The target is an archaeal ArnR1-like winged helix-turn-helix domain-containing protein: MSDIGIVLSNPLRAKIFKAICEGEDPENVAKRARIPTLLLKREIDFLIEKGIIELSDNRYVPTEKGRKIYESIEW

The starting binder is a nanobody, numbered sequentially along its chain: QVQLVESGGGLVQAGGSLRLSCAASGIDISRFPMAWYRQDPGKQRALVARIGIFGRTKYDDSVKGRFTISRDNAKNTVHLQMNSLKPEDTAVYYCNARSGYLDLNYWGQGTQVTVSS

A model of the two together, with the target as the first chain:
Amino acid sequence: MSDIGIVLSNPLRAKIFKAICEGEDPENVAKRARIPTLLLKREIDFLIEKGIIELSDNRYVPTEKGRKIYESIEW
Amino acid sequence: QVQLVESGGGLVQAGGSLRLSCAASGIDISRFPMAWYRQDPGKQRALVARIGIFGRTKYDDSVKGRFTISRDNAKNTVHLQMNSLKPEDTAVYYCNARSGYLDLNYWGQGTQVTVSS
């Protein structure tokens, strides 16, 4: 499964990823969608493990790989 | 409250140029894909040009080489430079900001571009 497919195959993961790219705190995404904190952490950890996002200056941000995925989703 | 305000439209002779501006408030455009759409009477809005958060641009084939979309994140504005204008470019042009995670589109009120022969 492609990196784009990994993100899009899970609607929650896709929403968390888009929010991170759009500069939103993923905790706000979880609150709006009423998502348990543990599930949010699992999805964030998965995206980090795949090299799609990273923690930088106490914020989650997309990696170069993540930026390319986001550009493909929006086109 | 999010507001997009287009300006720079008007009447111009064929072959001329216009520069459209979109001033945004209530959002930080550096966090949004931005676009220009046009609407002909009785038709749905059609994409003219878009610019992603990370700078990638895309254009409708009919405007490639003539129009350039750009963003100025510091001024919270988006522009459409329209060169070599044709009467077929006559339309109302709308600024658009899209939030992928909210599944929302924000629209301006539009600015009229009229290209005379």

The site is largely helical. The binder's CDR3 loop lies mainly against the target's Lys15 to Arg32 stretch, while CDR2 mainly faces Arg67 to Trp75, and CDR1 reaches both. Every structure and binding effect here is a computer model's presumably sensible estimate, with nothing measured. Each round makes one replacement in the working design, the best so far.

## Round 1: position 31

Q: What follows from changing Arg31 to Gln in CDR1?

A: Predicted affinity falls sharply. Arginine rests against the target's Glu22 and Gly23 and hydrogen-bonds to the Gly23 backbone. Shorter, neutral glutamine may not manage this, though the variant cannot be placed reliably.

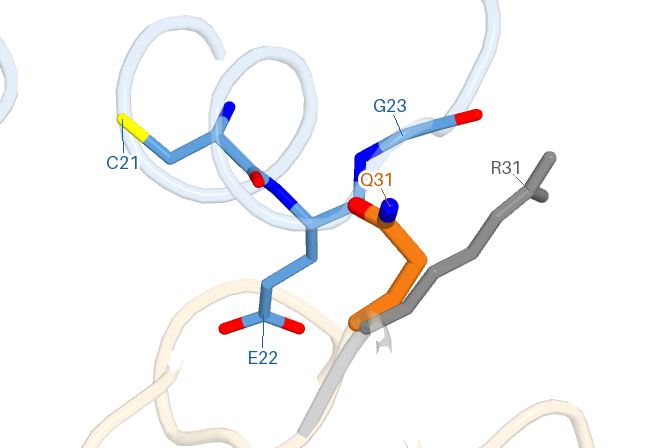
Arg31 (gray) to Gln (orange), overlaid on the earlier pose, with target Cys21, Glu22 and Gly23 in blue. Only one of the repeated predictions is pictured each time, with dashes for its possible hydrogen bonds; only those that persist from model to model count as bonds in the text.

## Round 2: position 33

Q: How does Pro33 to Lys, also in CDR1, fare?

A: It is expected to enhance affinity and joins the working design. Proline only touches the target's Glu74, whereas lysine hydrogen-bonds to its backbone. That apparently outweighs a lost backbone hydrogen bond between binder Tyr101 and target Lys15.

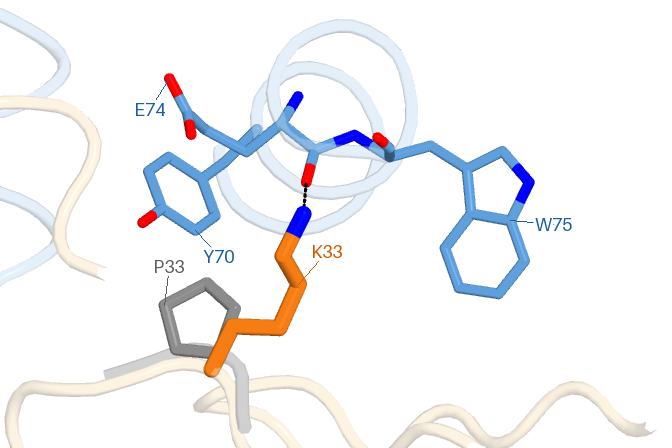
Pro33 to Lys, beside target Tyr70, Glu74 and Trp75.

## Round 3: position 54

Q: What does Phe54 to Val do in CDR2?

A: It comes out far behind in the prediction, with no dependable pose. The ring nestles among target Cys21, Pro62, Arg67, Tyr70 and Glu71, a space valine is probably too small to fill.

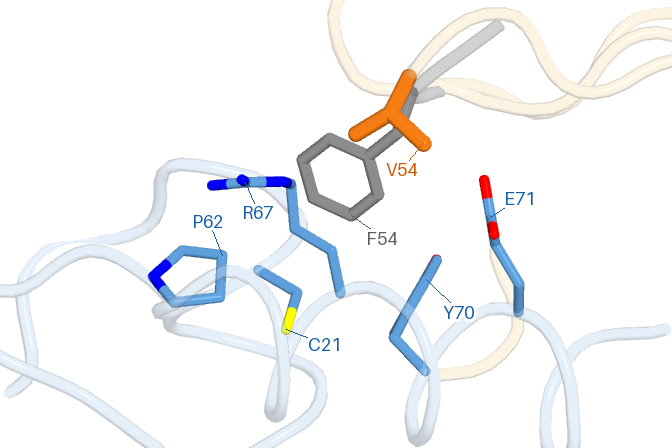
Phe54 to Val, overlaid on the earlier pose among target Cys21, Pro62, Arg67, Tyr70 and Glu71.

## Round 4: position 101

Q: And Tyr101 to Ile, in CDR3?

A: Predicted affinity falls. Isoleucine still meets target Lys15, Ala19 and Val29 and adds packing against Glu22, but loses Lys18 and Glu24. The broader ring seems to cover this surface better.

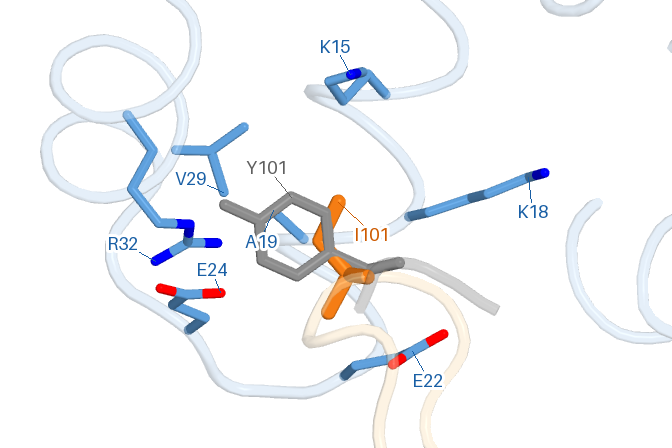
Tyr101 to Ile, near target Lys15, Lys18, Ala19, Glu24 and Val29.

## Round 5: position 102

Q: Next door, what comes of Leu102 to Phe?

A: Predicted affinity holds about level, so leucine stays. Leucine grazes target Glu22 and Arg32, while phenylalanine lies against Glu24 and Arg32. The fuller contact brings no evident benefit.

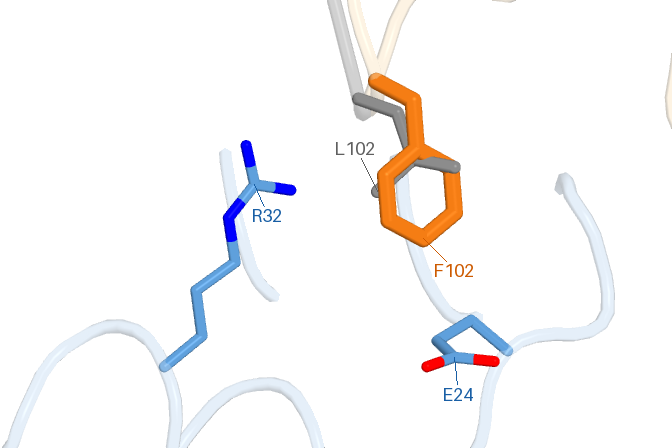
Leu102 to Phe, with target Glu24 and Arg32.

## Round 6: position 100

Q: What is the effect of Gly100 to Ala in CDR3?

A: The prediction is roughly a tie, and glycine remains. Both residues hydrogen-bond through their backbone to target Glu22, and the added methyl group finds no new partner.

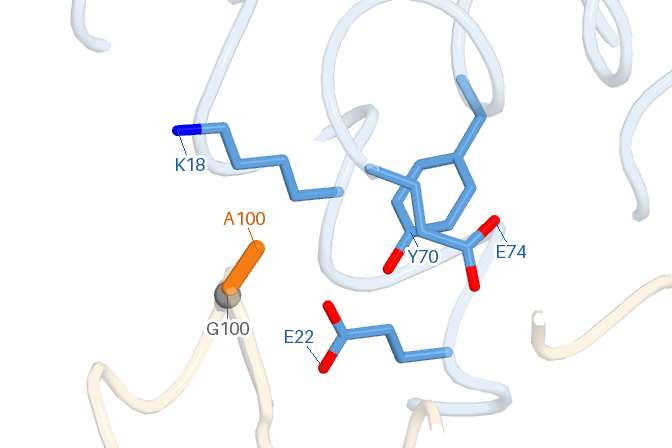
Gly100 to Ala, near target Lys18, Glu22, Tyr70 and Glu74.

## Round 7: position 31

Q: Back in CDR1, how does Arg31 to Asn compare?

A: It is expected to reduce affinity. In the working design, arginine now hydrogen-bonds to the backbones of target Glu22 and Gly23 and forms a salt bridge with Glu24. Short, uncharged asparagine keeps only the packing against Glu22.

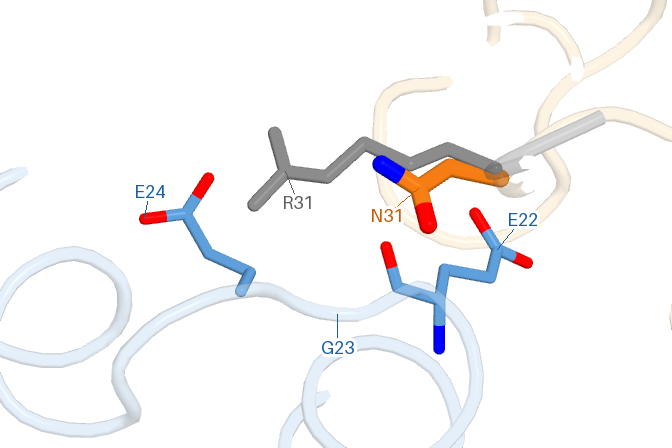
Arg31 to Asn, beside target Glu22, Gly23 and Glu24.

## Round 8: position 31

Q: What about an aromatic replacement, Arg31 to Trp?

A: Predicted affinity falls steeply, and the binding pose becomes uncertain. A bulky, neutral ring cannot form arginine's salt bridge and may fit this target loop poorly.

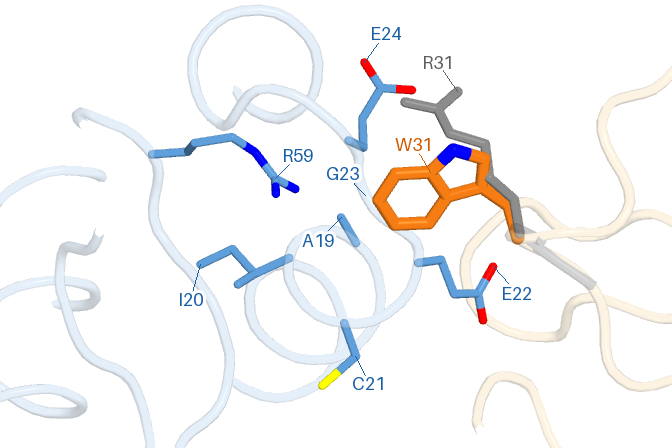
Arg31 to Trp, overlaid on the earlier pose near target Ala19 through Glu24 and Arg59.

## Round 9: position 101

Q: Where does Tyr101 to Gln, in CDR3, leave the design?

A: Behind, in the prediction. Tyrosine's broad footprint gives way to contact with target Glu22 alone. Binder Arg31 also loses its salt bridge and Gly100 its backbone hydrogen bond, suggesting that the ring steadies nearby interactions.

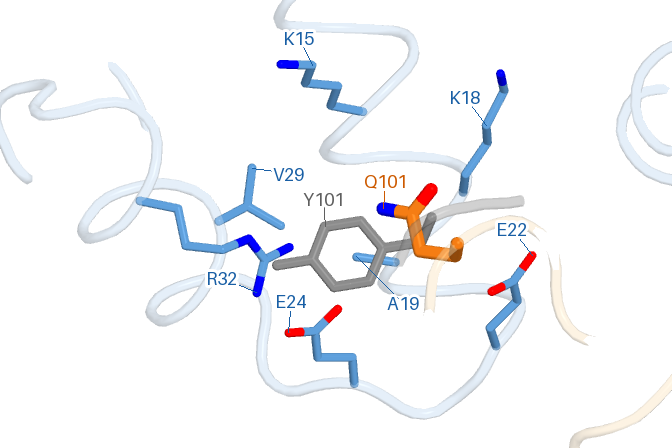
Tyr101 to Gln, near target Lys18, Ala19, Glu22, Glu24 and Val29.

## Round 10: position 33

Q: How does CDR1 respond to Lys33 to Tyr?

A: This is expected to reduce affinity greatly, and no trustworthy pose emerges. A rigid ring may not fit where flexible lysine reaches the backbone of target Glu74.

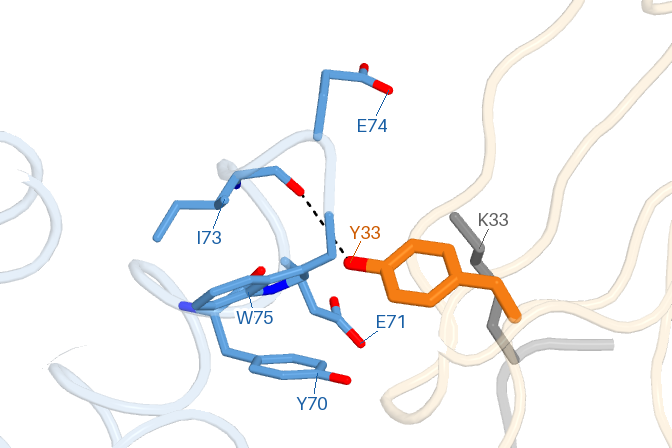
Lys33 to Tyr, with target Tyr70, Glu74 and Trp75.

## Round 11: position 54

Q: What happens with Phe54 to Gly in CDR2?

A: The variant lands far behind in the prediction, its placement unresolved. Glycine has no side chain to set against target Cys21, Pro62 and Tyr70. As with valine, lost packing is the likely cause.

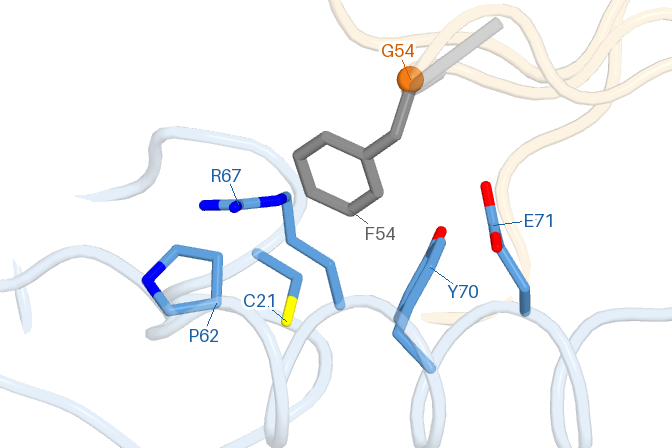
Phe54 to Gly, overlaid on the earlier pose among target Cys21, Pro62, Arg67, Tyr70 and Glu71.

## Round 12: position 31

Q: Arg31 to Lys exchanges one positive CDR1 residue for another. With what result?

A: Predicted affinity falls. Lysine touches target Glu22 but makes neither the backbone hydrogen bonds nor the Glu24 salt bridge. Arginine's forked guanidinium group, able to donate several hydrogen bonds at once, seems to matter beyond its charge.

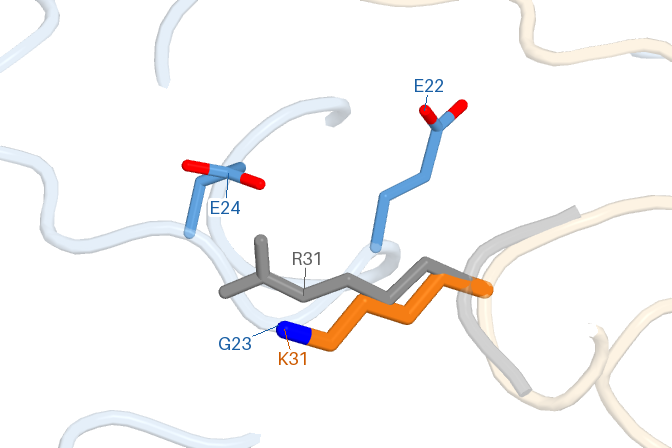
Arg31 to Lys, beside target Glu22, Gly23 and Glu24.

## Round 13: position 100

Q: How does Gly100 to Leu turn out in CDR3?

A: Predicted affinity rises, and leucine is kept. It preserves the backbone hydrogen bond to target Glu22 and reaches Lys18, Tyr70 and Ile73, probably burying nonpolar surface beyond alanine's reach. Binder Lys33 also gains contact with target Tyr70 and Trp75, and binder Phe54 gains a backbone hydrogen bond to Glu71.

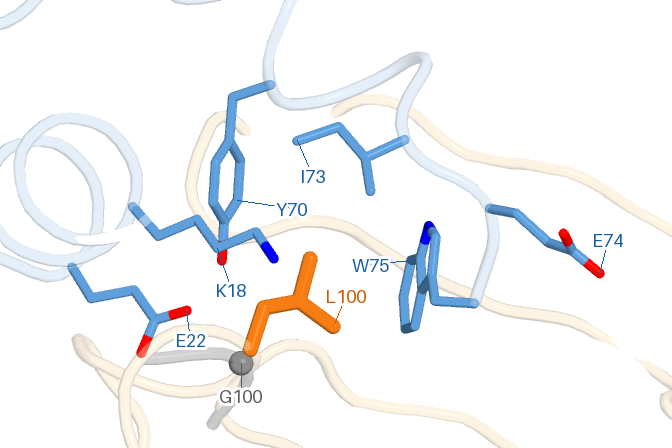
Gly100 to Leu, among target Lys18, Glu22, Tyr70 and Ile73.

## Round 14: position 101

Q: What does Tyr101 to Phe, one place along, bring?

A: It comes out behind in the prediction. Phenylalanine retains the ring's packing, but tyrosine now also hydrogen-bonds to target Arg32. That bond disappears with the hydroxyl, which may explain the loss.

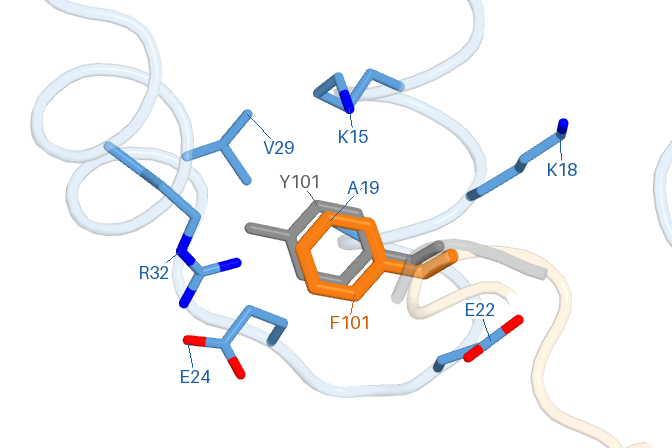
Tyr101 to Phe, near target Lys18, Glu24, Val29 and Arg32.

## Round 15: position 56

Q: In CDR2, what is the outcome of Arg56 to Tyr?

A: It comes out ahead in the prediction and enters the working design. Arginine leans on target Glu71 without forming a salt bridge. Tyrosine keeps that contact, adds a backbone hydrogen bond to Glu71 and lies against target Lys68, which may prefer a neutral ring to another positive charge.

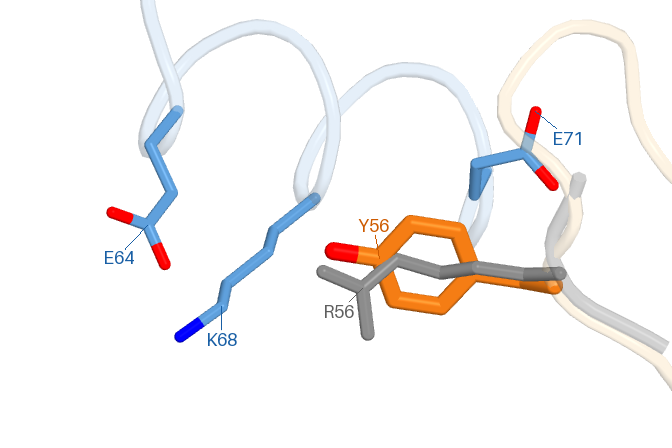
Arg56 to Tyr, with target Glu64, Lys68 and Glu71.

## Round 16: position 52

Q: And Gly52 to Ser, in the same loop?

A: It is expected to reduce affinity, so glycine stays. Serine hydrogen-bonds to target Glu71, which glycine only brushes. However, binder Ile53 and Phe54 lose their backbone hydrogen bonds to Glu71, and Phe54 its packing there. The new bond appears to displace a better arrangement.

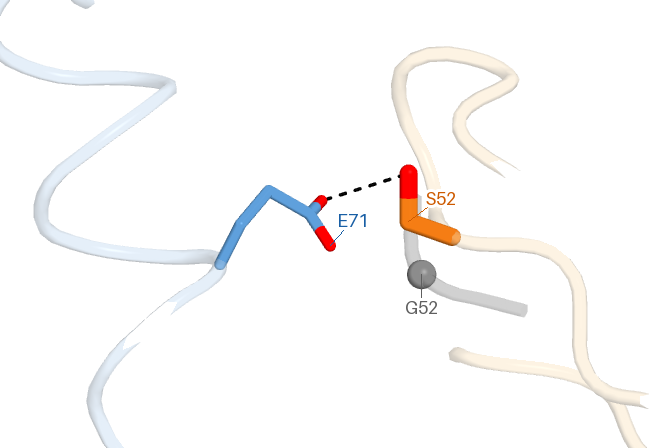
Gly52 to Ser, beside target Glu71.

## What the target wants

The best design combines Pro33 to Lys, Gly100 to Leu and Arg56 to Tyr. It comes out far ahead of the start in the prediction, with a confidently modelled interface.

Its sequence is: QVQLVESGGGLVQAGGSLRLSCAASGIDISRFKMAWYRQDPGKQRALVARIGIFGYTKYDDSVKGRFTISRDNAKNTVHLQMNSLKPEDTAVYYCNARSLYLDLNYWGQGTQVTVSS

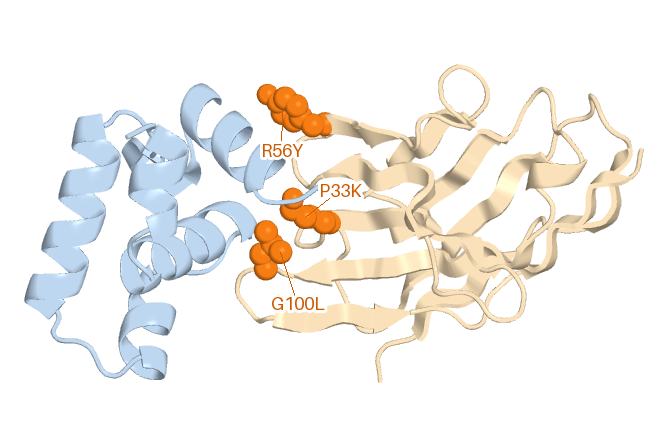
The final complex, with the target pale blue, the binder pale orange and the replaced side chains as orange spheres.

The predictions favor three binder anchors: Arg31 for the target's Gly23 backbone and Glu24, Phe54 for the patch around Cys21, Pro62 and Tyr70, and Tyr101, hydroxyl included, for the surface around Lys18 and Val29. They also favor leucine's nonpolar reach at 100, tyrosine at 56 and flexible lysine at 33, although that lysine ends up against target Tyr70 without its earlier hydrogen bond. Binder Leu47, Arg50 and Lys58 surround target Trp75, and binder Arg98 pairs with Glu74, but these positions go untested.

The predictions disfavor shrinking Phe54, placing large rings at 31 or 33, trading Arg31 even for lysine, and putting serine at 52, where glycine seems to leave target Glu71 free to meet the CDR2 backbone.